Mutating a nanobody against a DUF3775 domain-containing protein

The target is a DUF3775 domain-containing protein from an uncultured Roseobacter sp.: MLDIAVTKVAQIILYGHEIDRAEAELRGFLETLNEDECHSLIAIMWIGRDSFSADEYSEALETAKREAVTPTADYLIGTPHFADHLEAGLELLGTSASDAEQSLL

The starting nanobody, numbered sequentially along its chain, is: DVQLVESGGGSVQAGGSLRLSCAASGKTFSILTMGWFRQAPGKEREGVAAGIWSIGSTYYADSVKGRFTVSLDNAENTVYLQMNSLKPEDTALYYCAAVEEAPYNPFSAKSYKYWGQGTQVTVSS

Co-folded model of the target and the binder:
Amino acid sequence: MLDIAVTKVAQIILYGHEIDRAEAELRGFLETLNEDECHSLIAIMWIGRDSFSADEYSEALETAKREAVTPTADYLIGTPHFADHLEAGLELLGTSASDAEQSLL
Amino acid sequence: DVQLVESGGGSVQAGGSLRLSCAASGKTFSILTMGWFRQAPGKEREGVAAGIWSIGSTYYADSVKGRFTVSLDNAENTVYLQMNSLKPEDTALYYCAAVEEAPYNPFSAKSYKYWGQGTQVTVSS
Repeated sequence: MLDIAVTKVAQIILYGHEIDRAEAELRGFLETLNEDECHSLIAIMWIGRDSFSADEYSEALETAKREAVTPTADYLIGTPHFADHLEAGLELLGTSASDAEQSLL
Repeated sequence: DVQLVESGGGSVQAGGSLRLSCAASGKTFSILTMGWFRQAPGKEREGVAAGIWSIGSTYYADSVKGRFTVSLDNAENTVYLQMNSLKPEDTALYYCAAVEEAPYNPFSAKSYKYWGQGTQVTVSS
């Protein structure tokens, strides 16, 4: 079970597709997340990046909790293609990223 | 295909200062994250300072916080480590490291892809 709502992940993805003009908005949004949400978000991205398989979500989550040093916004925004990774991660975890994104437009 | 060249190491008395330089060359120099690591004889390599230049953030290990400062000269694609109030415990081979993305743990050597050959810092009491 994800500790972050899929619609929050979708909003982050949408900001990421326009990062050149939406970085400040994305940073503000990420600052509203609690620690559990942040760790879940990073785990989803790692799965989409193929750093963990989809059946390793619990392991990715524990790694995020243990290894967190860089603030979530700095890390996420500094990761090339993070929005694409999040999209792929949601799909691999059984959620349609497209449907969630469309619900916000 | 990033190359890193450290310089500025040497010997200094306790309480002194040194400034290390790490010049990066290659195709993606403007988006690098650059970190400083050190390894004393018989000890594991440890991260001491890092700059995530894509976002302008810097990070320091507790053992050097307030004494070391990392900075970037973007025009020269060079990062500096200013080391003040040096102690004998700072004696080590200092490495710079780089990666094309922001690391989740900037003090973890596993986060970095490119490494320099190191420069020796010796602090005598």

All structures and binding outcomes here are computational estimates, and none has been measured.

1. Introduced into the binder, Ile55→Asp and Tyr104→Gln give a predicted affinity that is severely compromised. No reliable complex emerges. In the parent, meaning the best design so far, Ile55 of CDR2 rests on target Asp74, while Tyr104 of CDR3 fills a pocket lined by target Ile42, Trp46, Ala64, Glu67, Ala68 and Tyr75. Aspartate may repel Asp74, and glutamine probably suits the largely nonpolar pocket poorly.

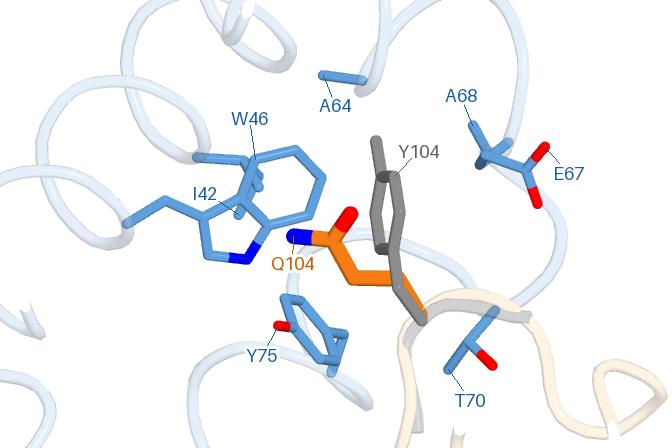
Tyr104→Gln on the parent's pose near target Ile42, Trp46 and Tyr75, with the old side chain gray, the new one orange and target residues blue. In every panel, a dashed line is a polar contact in that particular model; a bond that most other predictions lack is treated as absent in the text.

2. With Ile52→Leu and Tyr104→Leu, predicted affinity is greatly improved over the parent. In CDR2, Ile52 only grazes target Thr70, whereas Leu52 packs against Asp74. Leu104 gives up contact with target Ile42 and Ala64 but keeps the rest of the pocket and the backbone hydrogen bonds to Val69 and Thr70. Binder Lys110 gains a salt bridge to target Glu67 as binder Asn105 loses its hydrogen bond there. Either mutation could explain the gain, and this variant becomes the parent.

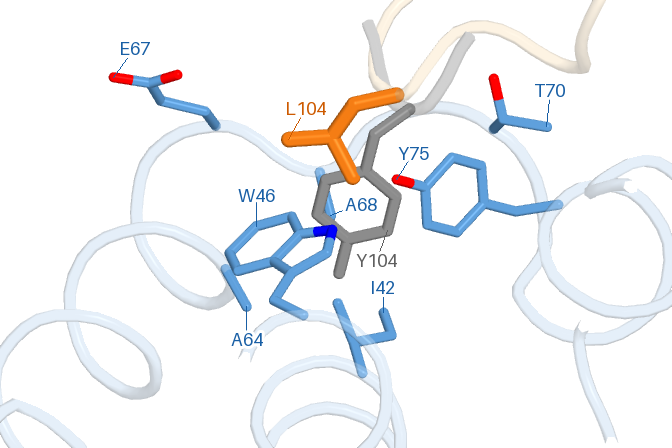
Tyr104→Leu among target Ile42, Trp46, Ala68 and Tyr75.

3. The modelled affinity of the variant with Ser57→Asp, Leu104→Asn, Pro106→Gln and Lys110→Phe decreases sharply. Its position on the target is unresolved. An acid replaces the serine that hydrogen-bonds to target Asp74, amides replace nonpolar residues at the pocket and at target Val69, and the charge that pairs with target Glu67 disappears. Any of these could be responsible.

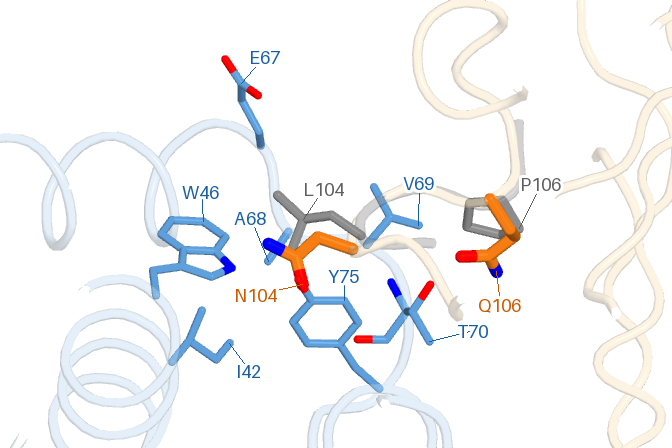
Leu104→Asn and Pro106→Gln on the parent's pose, near target Trp46, Val69 and Tyr75.

4. The variant carrying Ser57→Arg, Tyr59→Lys and Asn105→Val is predicted to bind the target much worse. It finds no convincing pose. Positive charges might seem suited to target Asp74, but the parent's Ser57 and Tyr59 already hydrogen-bond to it, and lysine cannot reproduce the ring that lies on target Pro71. The effect of replacing Asn105, which touches target Val69, cannot be separated out.

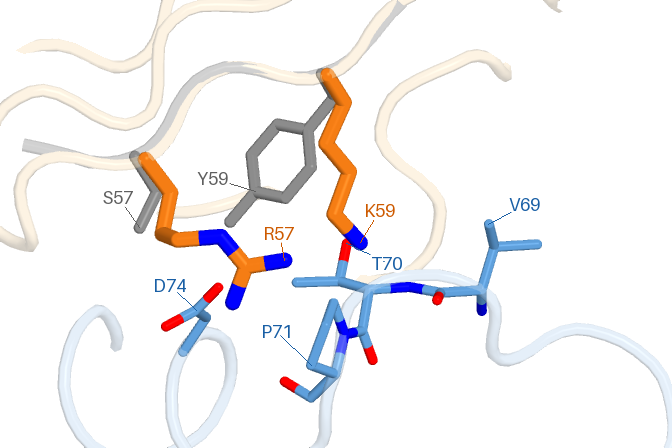
Tyr59→Lys and Ser57→Arg on the parent's pose, beside target Pro71 and Asp74.

5. Next come Ile55→Tyr and Leu104→Phe. This binder is expected to bind far more weakly than the parent. Tyr55 packs on target Ile77 instead of Asp74. Phe104 reaches target Ile42 and Ala64, but the backbone hydrogen bonds to Val69 and Thr70 are lost, as is the salt bridge from binder Lys110. Fuller packing apparently cannot make up for a loop that has lost its backbone pairing, though which mutation disturbs it is unclear.

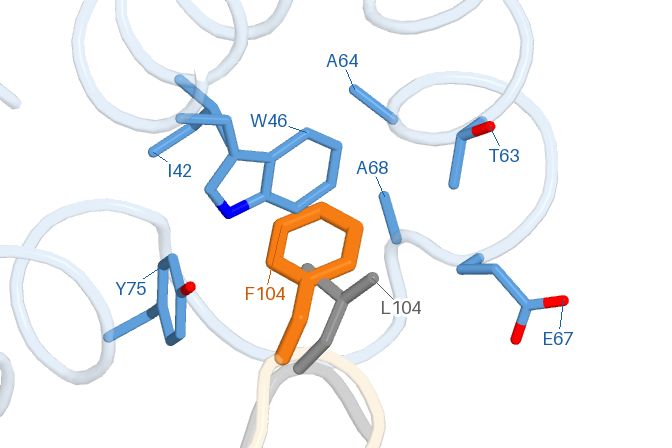
Leu104→Phe among target Ile42, Trp46, Ala64 and Tyr75.

6. If the binder acquires Tyr59→Phe and Glu101→Trp, the modelled complex becomes much less stable. Phe59 still covers target Pro71 but has no hydroxyl to offer Asp74. In CDR3, Trp101 keeps the contact with target Pro80 but forfeits the salt bridge to Arg49. Binder Lys110 also loses its salt bridge. Shedding these polar interactions plausibly accounts for the decline.

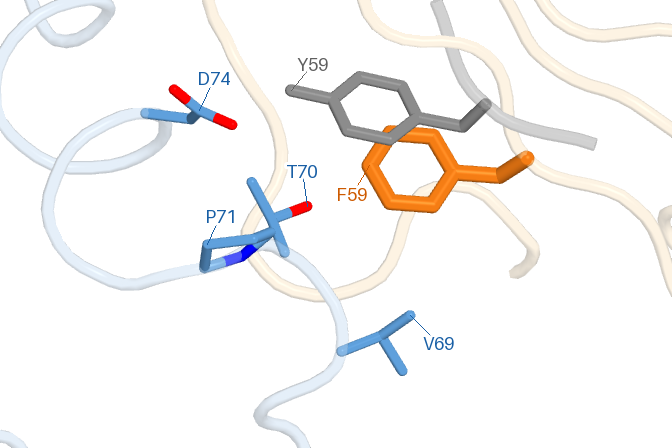
Tyr59→Phe beside target Thr70, Pro71 and Asp74.

7. Together, Leu52→Ile, Gly56→Asn, Pro103→Ile and Leu104→Tyr give a computed affinity that is badly compromised. Ile52 withdraws from target Asp74, and position 56 makes no lasting contact before or after. Ile103 keeps its backbone bond to target Thr70, while Tyr104 packs broadly and hydrogen-bonds to target Thr72. However, binder Ser57 and Ala102 lose their hydrogen bonds to target Asp74 and Gly78. Positions 52 and 104 revert together, so their contributions remain entangled.

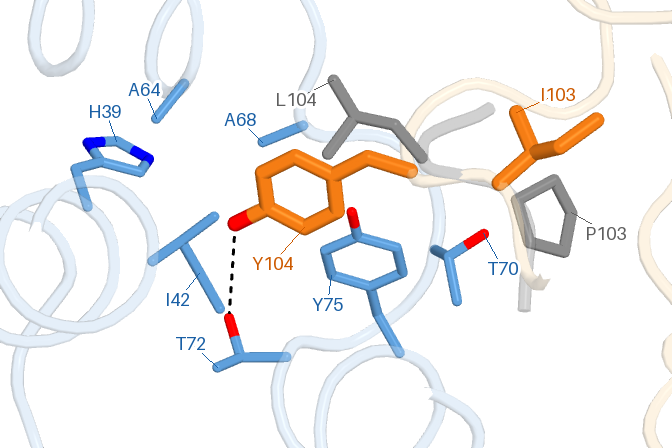
Leu104→Tyr and Pro103→Ile near target Thr70, Thr72 and Tyr75.

8. With Ser54→Thr, Pro106→Arg and Ser111→Asn, predicted affinity is greatly diminished versus the parent. No dependable binding mode appears. Neither serine has a steady target contact in the parent, whereas Pro106 sits against target Val69 and Thr70. Replacing that compact, rigid ring with a long charged chain is the likeliest cause.

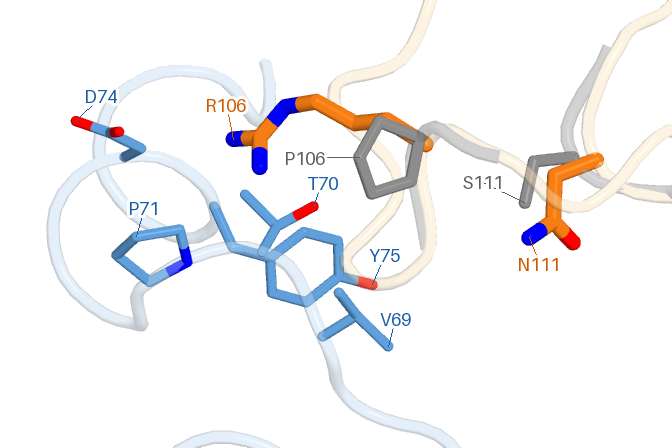
Pro106→Arg and Ser111→Asn on the parent's pose, with target Val69, Thr70 and Pro71.

9. For the variant with Ile55→Val, Tyr59→Val, Glu101→Lys and Ala102→Asp, expected affinity falls steeply. The complex cannot be modelled with confidence. The valines shorten side chains that touch target Asp74, and Lys101 brings a like charge toward target Arg49. Asp102 places a carboxylate where alanine fits closely against target Tyr75 and Gly78, which is probably costly too.

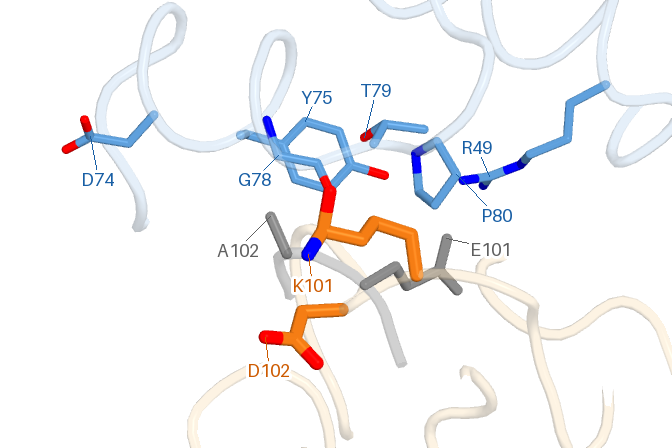
Glu101→Lys and Ala102→Asp near target Arg49, Tyr75, Gly78 and Pro80.

10. The combination of Ile55→Leu, Tyr59→Arg and Pro103→Phe is predicted to bind far worse. Its placement is uncertain. Leucine is a conservative replacement beside target Asp74, but arginine removes the tyrosine ring from target Pro71. Phenylalanine may also crowd a position whose backbone must approach target Thr70.

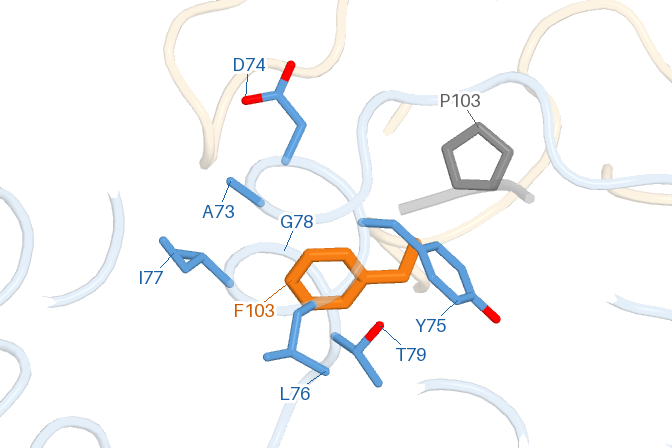
Pro103→Phe on the parent's pose, near target Asp74, Tyr75 and Gly78.

11. Now take Tyr59→Glu and Leu104→Glu. The resulting binder is computed to bind much more weakly than the parent. It settles into no clear pose. One carboxylate would replace a hydrogen-bond donor to target Asp74, and the other would enter the nonpolar pocket beside target Glu67. Charge repulsion and the cost of burying an acid are both likely penalties.

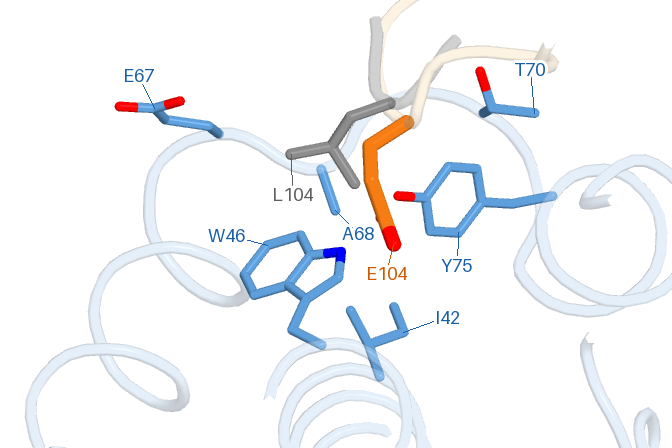
Leu104→Glu on the parent's pose, among target Trp46, Glu67 and Tyr75.

12. Given Ile55→Thr, Ser57→Asn and Pro103→Ala, the predicted complex is about as stable as before. Thr55 only brushes target Arg27 and Asp74, but Asn57 preserves the hydrogen bond to Asp74, and Ala103 keeps the backbone bond to Thr70. At target Glu67, a hydrogen bond from binder Asn105 replaces the salt bridge from binder Lys110. Gains and losses appear to balance, and the parent is kept.

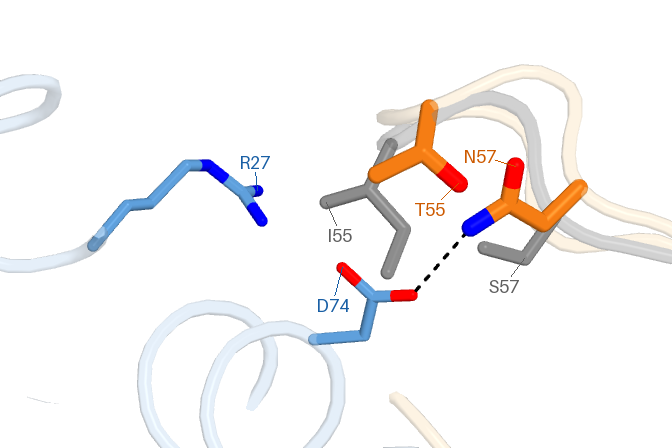
Ile55→Thr and Ser57→Asn beside target Arg27 and Asp74, with the parent laid onto the variant's pose.

13. Introducing Leu52→Phe, Ser57→Phe and Leu104→Val severely compromises the modelled affinity. Phe52 contacts target Thr70 instead of Asp74, and Phe57 exchanges a hydrogen bond for packing against target Arg27 and Asp74. Val104 retains the backbone bonds but no longer reaches target Glu67. An underfilled pocket and a lost polar partner for Asp74 may both contribute.

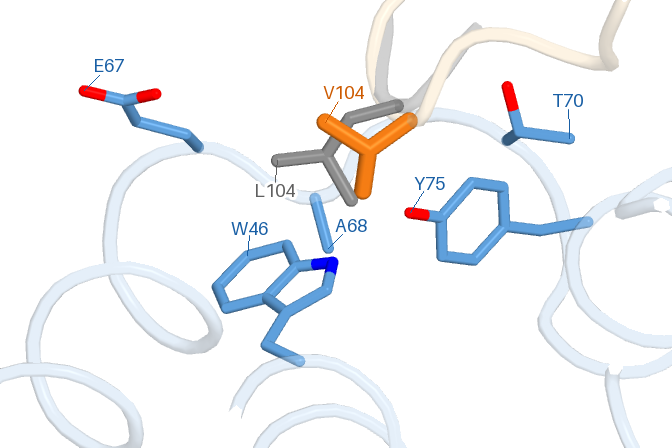
Leu104→Val among target Trp46, Glu67, Ala68 and Tyr75.

14. With Leu32→Ile, Ser54→Thr and Pro103→Leu, predicted affinity is improved over the parent. Positions 32, in CDR1, and 54 both join the interface: Ile32 packs on target Pro80, while Thr54 lies against target Gly78 and hydrogen-bonds to its backbone. Leu103 keeps the backbone bond to target Thr70, and binder Ile55 and Leu104 extend to target Ile77 and Ile42, respectively. The broader contact seems to outweigh losing binder Ser57's hydrogen bond and binder Glu101's salt bridge. All three mutations pass into the new parent.

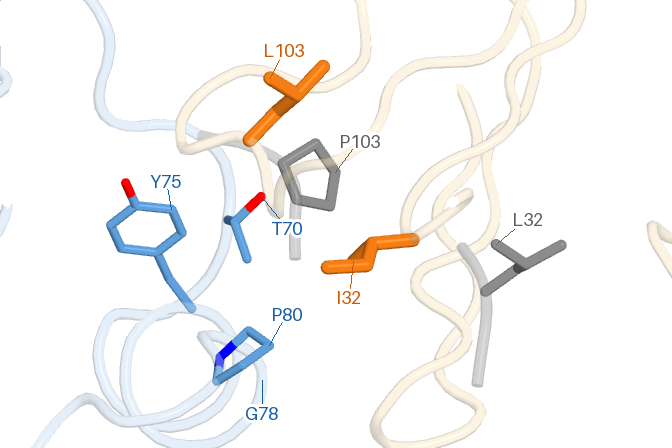
Pro103→Leu and Leu32→Ile with target Thr70, Gly78 and Pro80.

15. The computed affinity of the variant with Ala102→Pro, Lys110→Ser and Lys113→Asp decreases. Pro102 keeps the contact with target Tyr75 and adds Thr79. Positions 110 and 113 have no steady target contact in either this parent or the variant. The contacts therefore do not explain the loss, although making the binder more negative may be unfavorable against this acidic target.

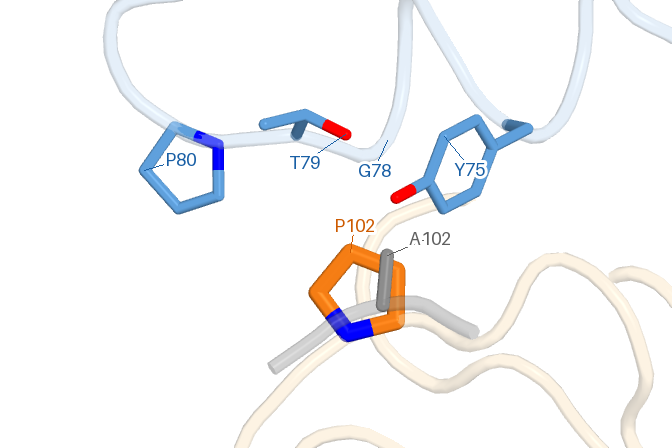
Ala102→Pro beside target Tyr75 and Thr79.

16. A binder bearing Leu52→Gln, Tyr59→Phe and Leu103→Gly is expected to bind much worse. No trustworthy arrangement is found. Leu52 barely meets the target in this parent, but Tyr59 packs on target Thr70, Pro71 and Asp74 and hydrogen-bonds to the last. Phenylalanine again removes that hydroxyl, and glycine may loosen the loop that pairs with Thr70.

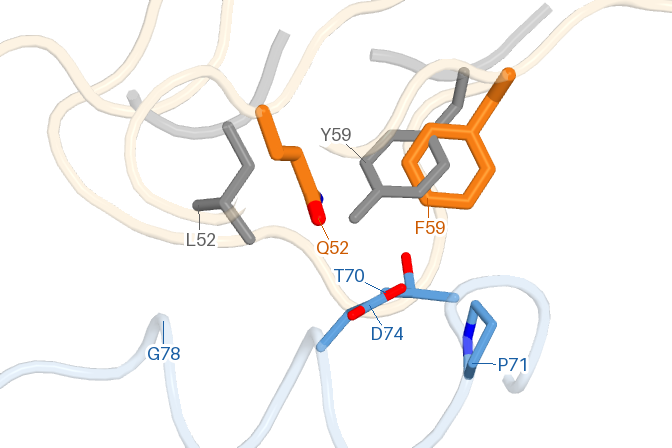
Tyr59→Phe and Leu52→Gln near target Thr70, Pro71, Asp74 and Gly78.

17. Consider Leu52→Tyr, Ile55→Asp and Pro106→Ser. This variant is predicted to bind far more weakly than the parent. Its docking remains ambiguous. Tyr52 adds bulk near target Asp74 and Gly78, Asp55 puts an acid where isoleucine covers target Asp74 and Ile77, and Ser106 removes the ring resting on target Val69. The last two echo earlier losses, but neither is isolated.

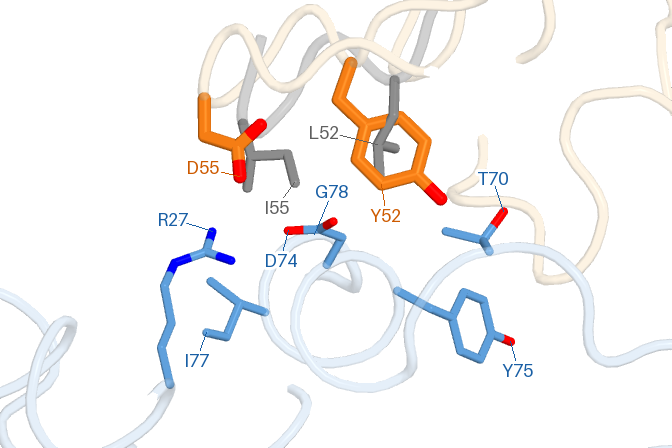
Ile55→Asp and Leu52→Tyr near target Asp74, Ile77 and Gly78.

18. When the binder acquires Ser57→Arg, Leu104→Phe, Ala109→Pro and Ser111→Asn, the modelled complex is more stable. Where serine hardly reaches target Asp74, Arg57 forms a salt bridge, despite lying close to target Arg27. Phe104 fills the pocket, adds packing on target Thr70 and, unlike in variant 5, keeps the backbone bonds. Position 109 stays off the target. Target Glu67 gains a hydrogen bond from Asn111, a backbone bond with binder Asn105 and a salt bridge with binder Lys110. Arg57, Phe104 and Asn111 each appear in earlier, poorer variants, so their value probably depends on the accompanying residues. All four mutations are kept.

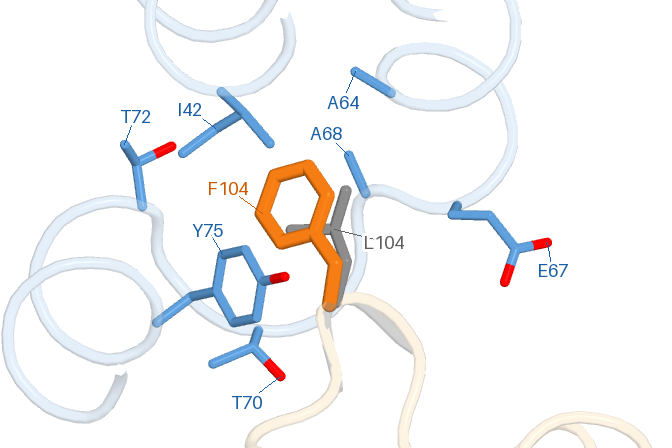
Leu104→Phe among target Ile42, Ala64, Thr70 and Tyr75.

Variant 18 is the best design overall and is predicted, with a confidently modelled interface, to bind far better than the starting nanobody. Its sequence is: DVQLVESGGGSVQAGGSLRLSCAASGKTFSIITMGWFRQAPGKEREGVAAGLWTIGRTYYADSVKGRFTVSLDNAENTVYLQMNSLKPEDTALYYCAAVEEALFNPFSPKNYKYWGQGTQVTVSS

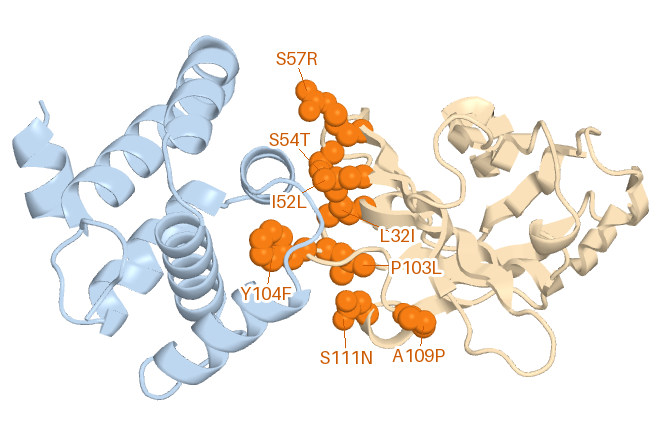
The final complex, with the target pale blue, the binder pale orange and side chains that differ from the start as orange spheres.

Against this target, the predictions favor a sizeable nonpolar residue at binder position 104, leucine or phenylalanine, seated by target Trp46 and Tyr75 with its backbone paired to Val69 and Thr70. Binder position 103 supports that pairing through its backbone and accepts proline, alanine or leucine. Binder Ala102 and Pro106 are best retained against target Tyr75 and Val69.

Around target Asp74, the predictions favor binder Tyr59, which supplies both a ring and a hydroxyl, and a hydrogen-bond donor at 57: serine, asparagine or, in the final setting, arginine. Binder Ile55, Thr54 and Ile32 extend the interface across target Ile77, Gly78 and Pro80, while binder Asn105, Lys110 and Asn111 provide polar partners for target Glu67.

The changes to avoid are acids facing target Asp74 or Glu67, amides or charges in the pocket, and replacement of binder Tyr59 or Pro106. Because every variant combines mutations, these preferences are inferred from recurring patterns, and no single mutation's effect is established.